# Varying an antibody Fv against L-rhamnose 1-epimerase

Our target was L-rhamnose 1-epimerase, an enzyme that interconverts the alpha and beta forms of the sugar rhamnose. The site was a mostly helical surface, mixing charged and nonpolar side chains, beside a loop bearing a tryptophan.

Here is the target: MRRVAQVIGLRPGKAAEYRELHRAVPGPVLDRLRRSHIANYSIHLLGDRLFSYFEYHGEDLAADLALMADDPATQEWWRLTAPCQRPVDEAGPGAWWASGEQVFLME

And here is the starting Fv: VH: QVQLVQSGAEVKKPGASVKVSCKASGYTFYMNYDHWVRQAPGQGLEWMGRIFTPMGFIKYAPRLQDRVTMTRDTSTSTVYMELSSLRSEDTAVYYCARSELILGLEYWGQGTTVTVSS VL: DVVMTQSPLSLPVTLGQPASISCKSSQSLLSSNGNNYLHWFQQRPGQSPRRLIYKASNRASGVPDRFSGSGSGTDFTLKISRVEAEDVGVYYCMQQQTGLSTFGQGTRLEIK

Modelled complex:
């Protein structure tokens, strides 16, 4: 099991829209997350940033993320959420969410 | 007004490689699939592959996967297609096309003619 | 490895008459979200292709309302209610349901 924490920025004036979108995430999007072995997925808004956390229970995270990127329901969902977001500088070139290093764990 | 502008025509010999560029300008949606499609003279459209720009995930048509390489430079909004070990059958017009996710190929480049002859 | 089969491959039509093009998929293009990821393109002589219809039945911006798409699963149809001279060209269906998109062979529409 792998713990993943990530951050992305919010575009100015998009926080209310982002909250509203997430009041009813489409069932097929949630189903794709489950099929990619993602559990305990949460997104936290603070200031102009979004912090996500999830637990990954699969064998190949990169492959499971690629299946999400190929999923039509997830792609249509991202058409709504991505205009609200802005990558942080720490993400590096070509990345969307920036991944954090785990520096502490208490089970 | 998204525009896709491709590099100029190429004449190559069998066994060489060709690299075609496609630069996006105007308003762009960041969650894009950039596709390459070719059309041999008098023939239909053949899908070659695509890249999901934000995360760099690539899929190639199985028939071409051993010879095609797609890359991106997000800082210049440019995608590239390189086809190696060229044959006369690779003579075609090569198009880049962009889909905002899965809504079909909304935007098309002007095409790049690649001629492979001895 | 989804095969897209168009019929007819050649379609001569009298101006003002309707035209219909069939596209059949070797596997279902119906996604779990209820959408069919089947698109239609037009290529006029000497031009790049352009999108006509996306997700089986949605007309792209700027496409005349005489064009319509229908179908689900494996069977799809493009219809032109009244063919005009500017409609001459080749029409392609394309699936985007899988990560390995594929085109049909094309249907050449000509005026008799």
């Amino acid at each position: 099991m792998r713990r993943v924490a990530q951050v992305i920025g919010l575009r100015p004036g998009k926080a209310a829209e982002y909250r509203e979108l997430h009041r009813a995430v489409p069932g097929p999007v949630l189903d794709r997350l489950r099929r990619s072995h993602i559990a305990n997925y949460s997104i936290h808004l603070l200031g102009d940033r979004l912090f996500s956390y999830f637990e990954y229970h699969g064998e190949d995270l990169a492959a499971d993320l690629a299946l999400m990127a190929d999923d039509p329901a997830t792609q249509e969902w991202w058409r709504l959420t991505a205009p609200c977001q802005r990558p942080v500088d720490e993400a590096g070139p070509g990345a969307w969410w920036a991944s954090g290093e785990q520096v502490f764990l208490m089970e | 007004q998204v525009q896709l502008v491709q590099s100029g025509a190429e004449v190559k010999k069998p066994g060489a490689s060709v690299k075609v560029s496609c630069k996006a300008s105007g308003y762009t949606f960041y969650m894009n699939y950039d596709h390459w499609v070719r059309q041999a003279p008098g023939q239909g459209l053949e899908w070659m592959g695509r890249i999901f720009t934000p995360m760099g995930f690539i899929k190639y048509a199985p028939r071409l996967q051993d010879r095609v390489t797609m890359t991106r430079d997000t800082s210049t909004s440019t995608v590239y297609m390189e086809l190696s070990s060229l044959r006369s059958e690779d003579t075609a017009v090569y198009y880049c096309a962009r889909s905002e996710l899965i809504l079909g190929l909304e935007y098309w480049g002007q095409g790049t003619t690649v001629t492979v002859s001895s | 490895d989804v095969v897209m089969t168009q019929s007819p491959l050649s379609l001569p039509v009298t101006l003002g008459q309707p035209a219909s093009i069939s596209c059949k998929s070797s596997q279902s293009l119906l996604s779990s979200n209820g959408n069919n990821y089947l698109h239609w393109f037009q290529q006029r002589p000497g031009q790049s292709p352009r999108r006509l219809i996306y997700k089986a039945s949605n007309r792209a911006s700027g496409v005349p309302d005489r064009f319509s798409g229908s179908g689900s699963g494996t069977d799809f149809t493009l219809k032109i209610s009244r063919v005009e001279a500017e409609d001459v060209g080749v029409y392609y269906c394309m699936q985007q349901q899988t990560g390995l998109s594929t085109f049909g062979q094309g249907t050449r529409l000509e005026i008799k």

All the structures and binding effects I describe were computed, and none was measured. Numbering runs sequentially along each chain, and residues marked heavy or light belong to the antibody. Each trial was compared with the parent sequence, meaning the best design up to that point, and its changes were carried forward only if it ranked better.

## Trial 1: heavy I102F and light G99H

This pair was predicted to weaken binding greatly. Heavy Ile102, in CDR-H3, had nestled against target Pro72, Gln75 and Glu76, its backbone hydrogen-bonded to Gln75, while light Gly99 in CDR-L3 had grazed target Asp70. The variant could not be placed reliably. Either new ring may have crowded the interface.

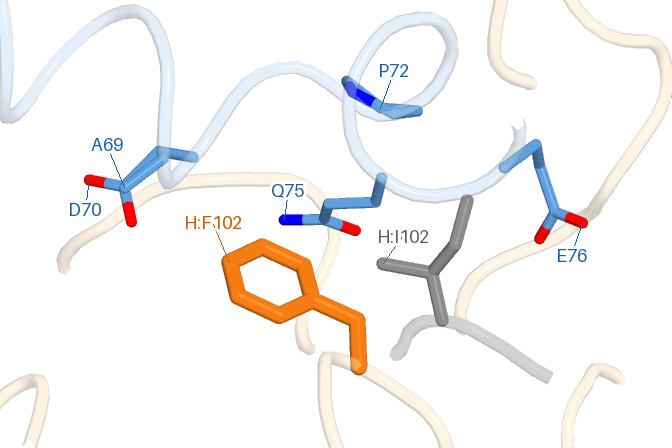
Heavy I102F is shown near target Pro72, Gln75 and Glu76, with the old side chain gray, the new one orange and the target's residues blue. In every panel, a dashed line is a polar contact in that particular model; a bond that most other predictions lack is treated as absent in the text.

## Trial 2: heavy T53A and light N35G

These changes were predicted to be harmless, though no improvement, so the parent sequence stayed. Heavy position 53 in CDR-H2 brushed target Gly94 as either threonine or alanine. In CDR-L1, glycine gave up light Asn35's faint contact with target Glu76. Presumably neither original side chain had contributed much.

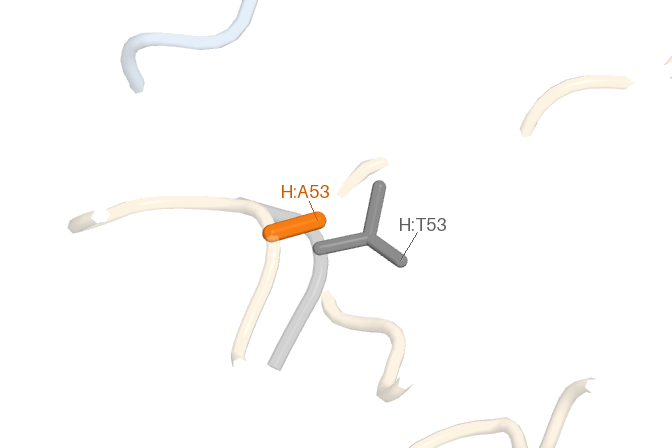
Heavy T53A appears with no target residue close enough to draw.

## Trial 3: light N33E and light G99R

The variant ranked far worse. Light Asn33 in CDR-L1 had rested on target Ala73, and light Gly99 had just reached target Asp70; their replacements' contacts were uncertain. Glutamate may have been repelled by nearby target Glu76. Arginine might seem a good partner for an aspartate, but it needs much more room than glycine.

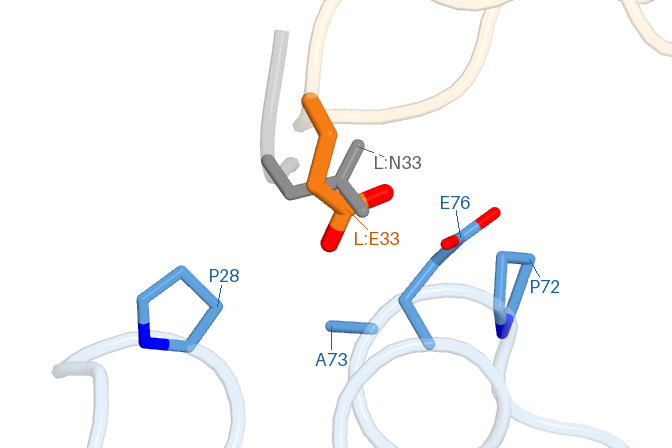
Light N33E is shown with target Pro28, Pro72, Ala73 and Glu76.

## Trial 4: heavy Y30F and heavy E100Y

Here predicted binding was weaker. Heavy Tyr30 in CDR-H1 had lain against target Trp96, and heavy Glu100 in CDR-H3 had formed a salt bridge with target Arg79. No dependable complex emerged. Since phenylalanine preserved the ring, I suspect the lost negative charge, but the changes were not tested separately.

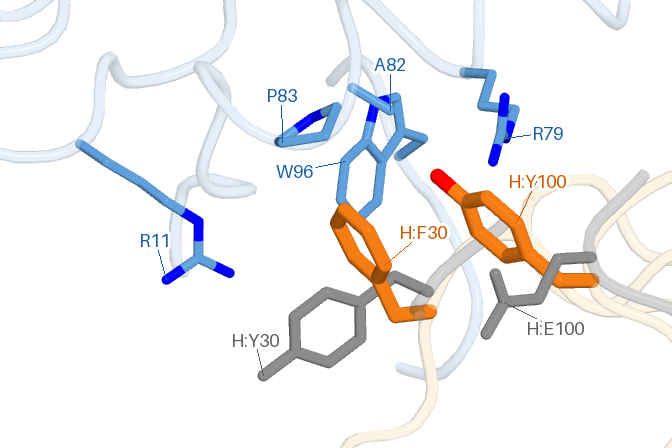
Heavy Y30F and E100Y are drawn with target residues including Arg79 and Trp96.

## Trial 5: heavy I102Y and heavy L103Q

These CDR-H3 changes were predicted to be harmful. Heavy Ile102 had fitted against target Pro72, Gln75 and Glu76, and heavy Leu103 against target Arg79. The new arrangement was unresolved, so we can only infer that a bulky ring and a polar amide together fitted this helix less well than the aliphatic pair.

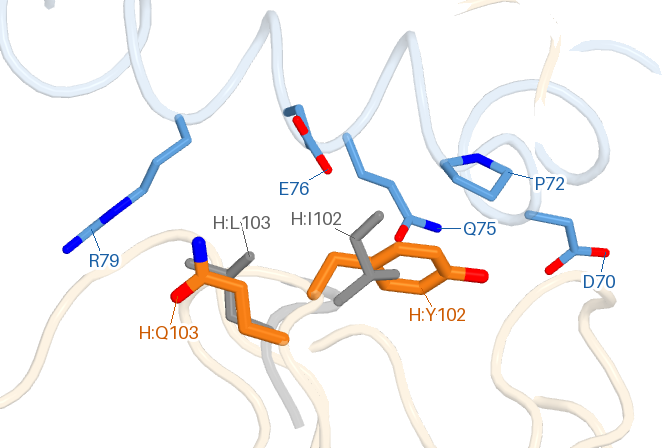
Heavy I102Y and L103Q appear beside target Pro72, Gln75, Glu76 and Arg79.

## Trial 6: heavy F57I and light Y37F

This combination ranked worse. Heavy Phe57 in CDR-H2 had covered target Leu65, Ala66 and Ala69. Light Tyr37 in CDR-L1 had touched target Pro72 and hydrogen-bonded to target Glu76. The variant's position was uncertain, but isoleucine offers less surface and phenylalanine lacks the bonding hydroxyl, so either loss could have mattered.

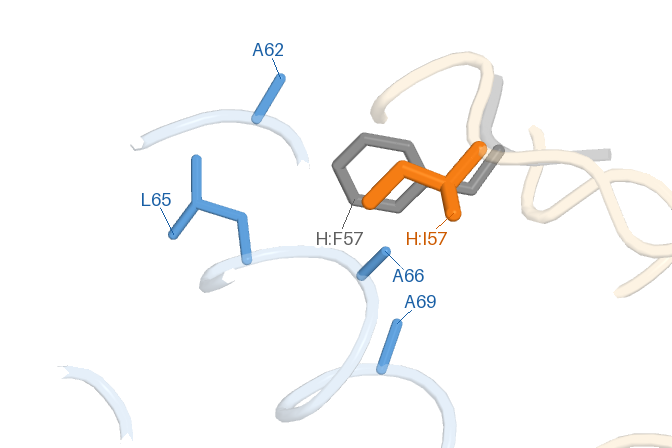
Heavy F57I is shown with target Ala62, Leu65, Ala66 and Ala69.

## Trial 7: heavy Y33F and heavy L103D

Predicted binding was about the same, and the pair was not kept. Heavy Phe33 in CDR-H1 still leaned on target Gln75, but lost tyrosine's hydrogen bonds to that residue and to the backbone of target Ala69. Heavy Asp103 replaced packing against target Arg79 with a salt bridge, while sitting near the like charge of target Glu76.

Elsewhere, heavy Thr74 gained a hydrogen bond to the backbone of target Gly94, while heavy Leu101 lost its packing on target Trp78, as did light Tyr37 on target Glu76. Gains and losses may have cancelled.

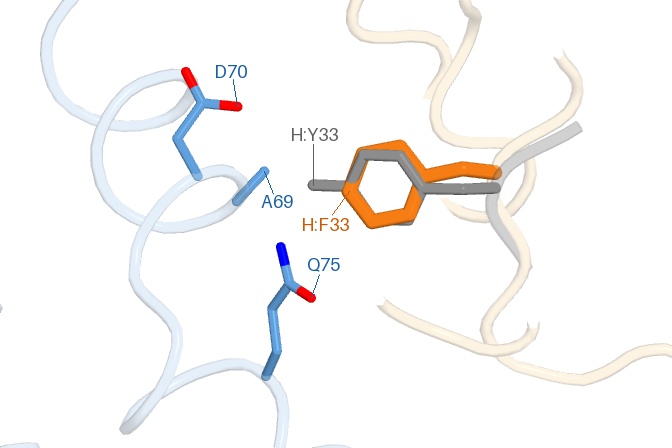
Heavy Y33F is drawn with target Ala69, Asp70 and Gln75.

## Trial 8: light S32Q and light N35V

Together these were predicted to weaken binding. In CDR-L1, light Ser32 had only skimmed target Pro28, and light Asn35 target Glu76. Such marginal contacts did not explain the result, and the variant gave no trustworthy structure to inspect.

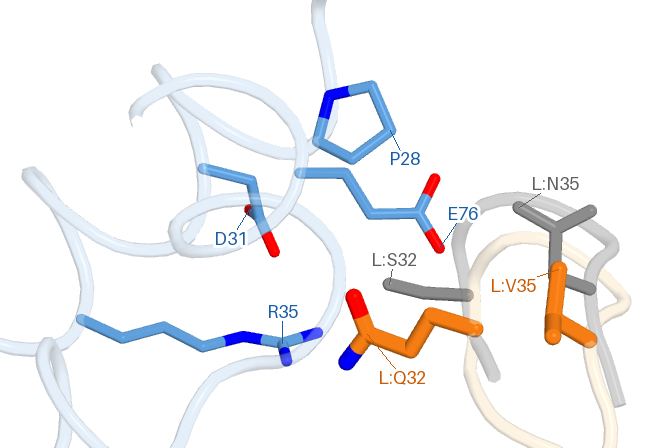
Light S32Q and N35V appear with target Pro28, Asp31, Arg35 and Glu76.

## Trial 9: heavy E106R and light G99Y

The design ranked worse than the parent sequence. Heavy Glu106 in CDR-H3 had made no lasting target contact, and light Gly99 had only a glancing one with target Asp70. No clear binding mode was found. Tyrosine may have been too large, or the charge reversal may have disturbed CDR-H3 indirectly.

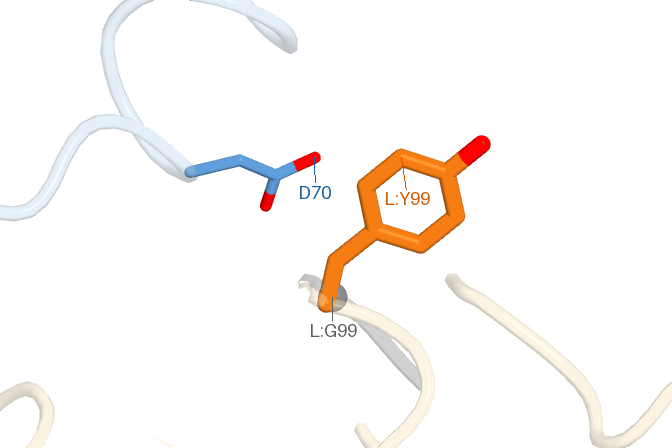
Light G99Y is shown beside target Asp70.

## Trial 10: light Y37R and light Q97Y

Predicted binding was much weaker. Light Tyr37 had supplied packing against target Pro72 and Glu76, plus a hydrogen bond to the latter; light Gln97 in CDR-L3 had brushed target Asp70 and Pro72. The new contacts could not be established. Perhaps arginine's charge could not make up for the lost ring, or the new tyrosine lacked room.

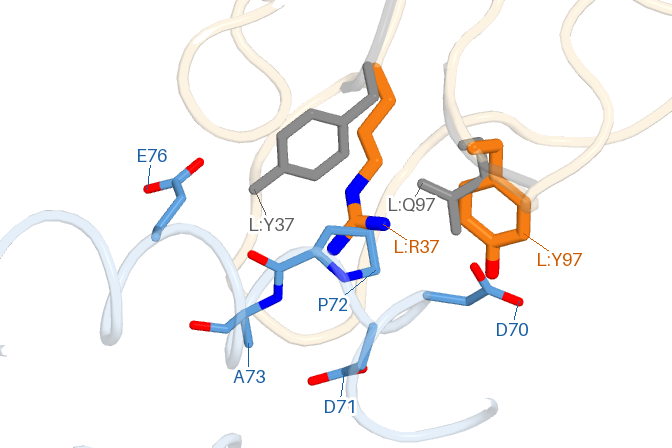
Light Y37R and Q97Y are laid onto the parent sequence's pose, near target Asp70, Pro72 and Glu76.

## Trial 11: heavy R50T and heavy F52A

This CDR-H2 pair was predicted to be harmful. Heavy Arg50 had formed a salt bridge with target Asp70, and heavy Phe52 had pressed against target Ala69 and Trp78. The modelled complex was unreliable, but such short replacements probably sacrificed both the charge pairing and the nonpolar cover.

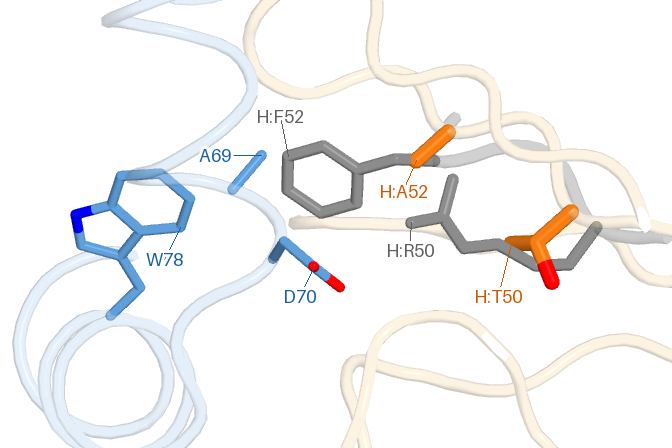
Heavy R50T and F52A are drawn with target Ala69, Asp70 and Trp78.

## Trial 12: heavy Y33F and heavy T53L

This variant ranked far better and became the parent sequence. Heavy Phe33 again stayed against target Gln75 without tyrosine's hydrogen bonds. Heavy Leu53, like threonine, merely grazed target Gly94, and heavy Met31 lost its contact with target Ala82.

Those contacts did not explain the gain. The more hydrophobic side chains may have helped the antibody's own loops settle. Heavy Y33F had also appeared in the neutral trial 7, which makes leucine tempting to credit, but its partner there could have masked a benefit.

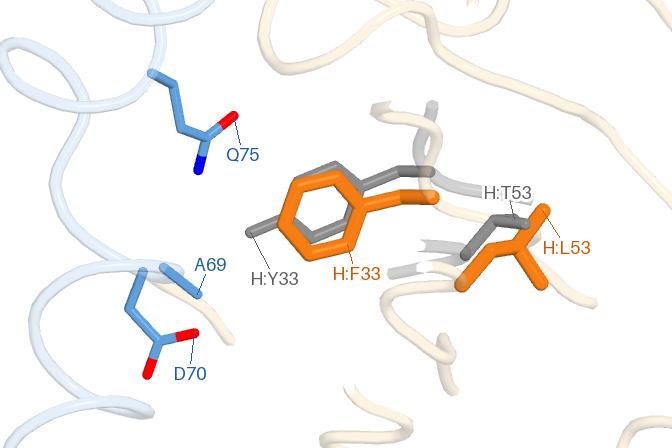
Heavy Y33F and T53L appear with target Ala69, Asp70 and Gln75.

## Trial 13: heavy F33T and heavy I102Q

These changes were predicted to be very harmful. Heavy Phe33 and Ile102 had both lain against target Gln75, with the isoleucine also reaching target Pro72 and Glu76. The variant had no convincing placement. A plausible reading is that polar replacements stripped away the nonpolar packing around that glutamine.

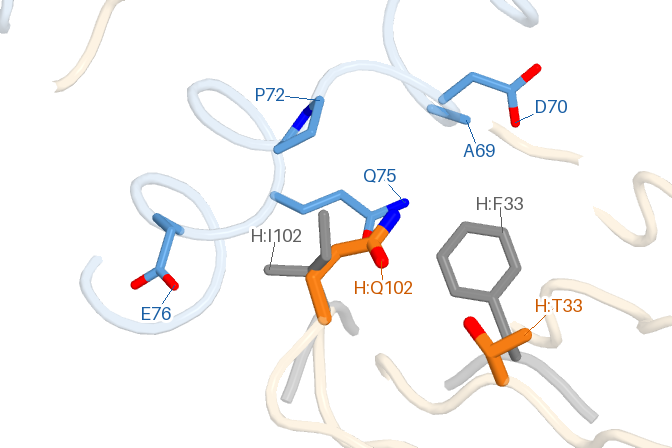
Heavy F33T and I102Q are shown with target residues including Pro72, Gln75 and Glu76.

## Trial 14: heavy Y30E and heavy F57M

The pair was predicted to weaken binding sharply. Heavy Glu30 kept tyrosine's contact with target Trp96 and added a salt bridge to target Arg11. Heavy Met57, however, only skimmed target Leu65 and Ala69, where phenylalanine had covered both and Ala66. Heavy Met31 regained target Ala82 and light Ser31 met target Pro72, while heavy Thr74 left target Gly94.

Apparently the new contacts could not repay the loss of the aromatic rings. A salt bridge exposed to water often contributes little.

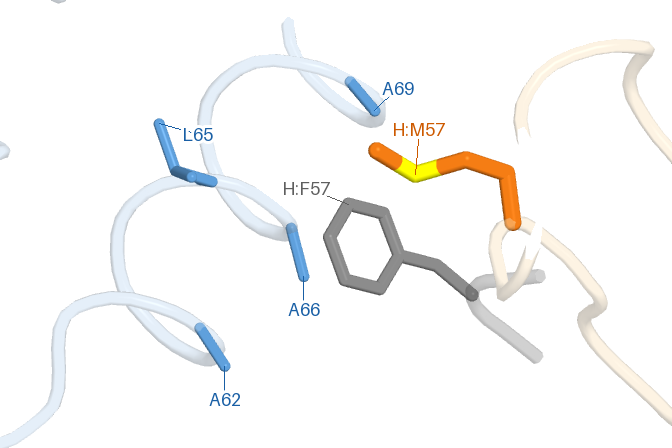
Heavy F57M is drawn beside target Ala62, Leu65, Ala66 and Ala69.

## Trial 15: heavy F29D and heavy P54R

This design ranked far worse. Heavy Phe29 in CDR-H1 had rested on target Ala82 and Pro83, whereas aspartate found no stable partner. In CDR-H2, heavy Arg54 lay against target Trp96, which proline had scarcely reached. Heavy Met31 traded target Trp96 for Ala82, heavy Thr74 lost target Gly94, and heavy Leu101 lost target Trp78. The added charges probably suited this largely nonpolar patch poorly.

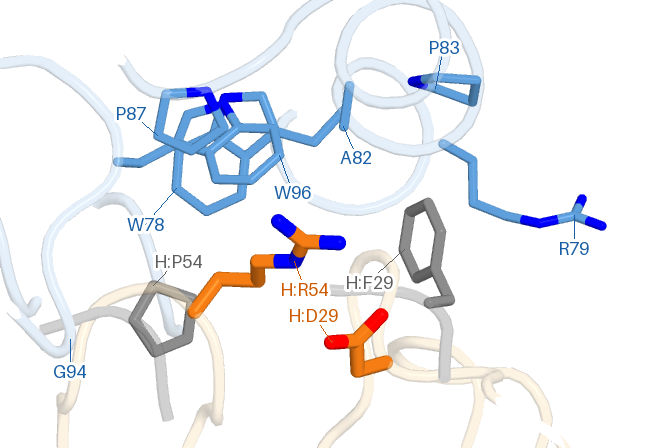
Heavy F29D and P54R appear with target residues including Trp78, Ala82, Pro83 and Trp96.

## Trial 16: heavy P54Y and heavy F57I

Predicted binding was weaker. Heavy Tyr54 made fuller contact with target Trp96 than proline had, but heavy Ile57 held only target Ala66, giving up Leu65 and Ala69. Heavy Thr74 again lost target Gly94. Every variant replacing heavy Phe57 had ranked worse, suggesting that its broad ring suited this helix face, though it was never changed alone.

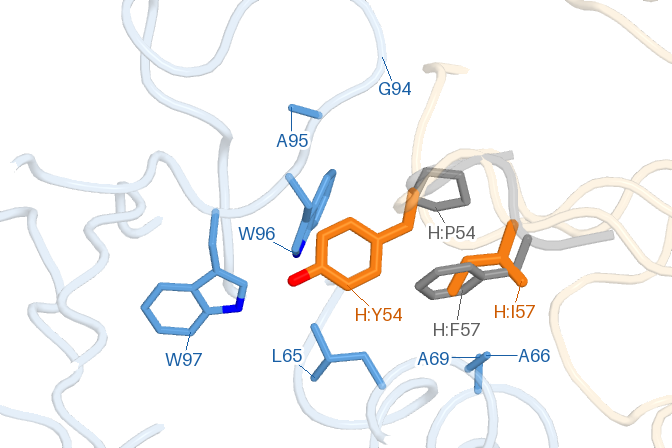
Heavy P54Y and F57I are shown with target residues including Leu65, Ala66, Ala69 and Trp96.

## Trial 17: heavy M31F and heavy N32S

These CDR-H1 changes were predicted to be helpful, and both were kept. Heavy Phe31 retained methionine's contacts with target Trp78 and Trp96 and added Ala82, while heavy Phe33 gained target Ala69. Heavy position 32 had no consistent target contact before or after. A rigid ring may have filled the space by the tryptophans better, although serine could have helped by shaping the loop.

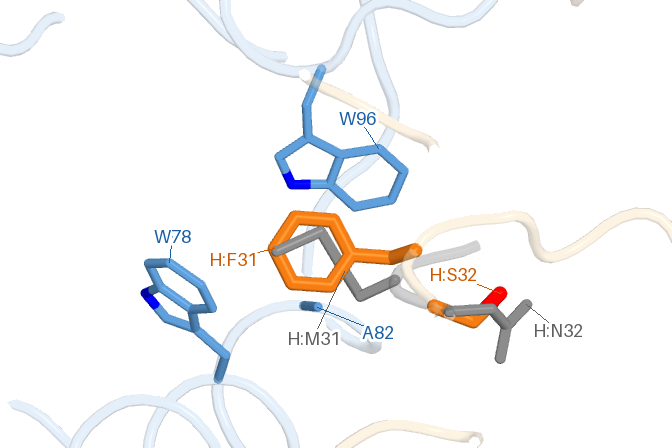
Heavy M31F and N32S are drawn with target Trp78, Ala82 and Trp96.

## Heavy M31F, N32S, Y33F and T53L together

The best design combined the changes from trials 12 and 17 with an unaltered light chain. It ranked far better than the start, and its interface was predicted with confidence.

Here is its sequence: VH: QVQLVQSGAEVKKPGASVKVSCKASGYTFYFSFDHWVRQAPGQGLEWMGRIFLPMGFIKYAPRLQDRVTMTRDTSTSTVYMELSSLRSEDTAVYYCARSELILGLEYWGQGTTVTVSS VL: DVVMTQSPLSLPVTLGQPASISCKSSQSLLSSNGNNYLHWFQQRPGQSPRRLIYKASNRASGVPDRFSGSGSGTDFTLKISRVEAEDVGVYYCMQQQTGLSTFGQGTRLEIK

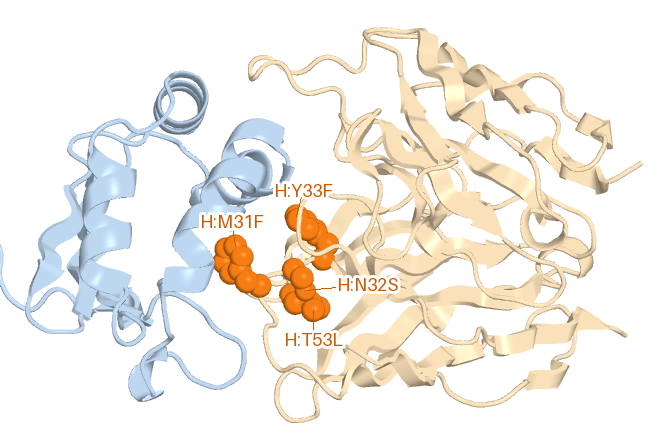
The whole final complex is shown with the target pale blue, the antibody pale orange and the side chains that differ from the start as orange spheres.

So what did this target want? The predictions favored aromatic cover for its nonpolar surfaces: heavy Phe29, Tyr30 and Phe31 over the patch formed by target Trp78, Ala82 and Trp96, and heavy Phe33, Phe52 and Phe57 along the stretch from target Leu65 to Trp78. Aliphatic heavy Leu101 and Ile102 fitted around target Gln75. Leucine at heavy position 53 was favored alongside heavy Phe33, for unclear reasons.

Polar partners met the target's acids. Heavy Arg50 and Lys59 paired with target Asp70, while light Lys55, Tyr37 and Asn35 engaged target Glu76. Target Arg79 lay against heavy Leu103 and hydrogen-bonded to the backbone of heavy Glu100.

Because changes came in pairs, advice on any single position remains an inference. With that caution, the predictions favored keeping light Gly99 small and preserving heavy Ile102, heavy Phe57 and light Tyr37. They went against trading interface rings for charged or smaller side chains, even when a new salt bridge appeared.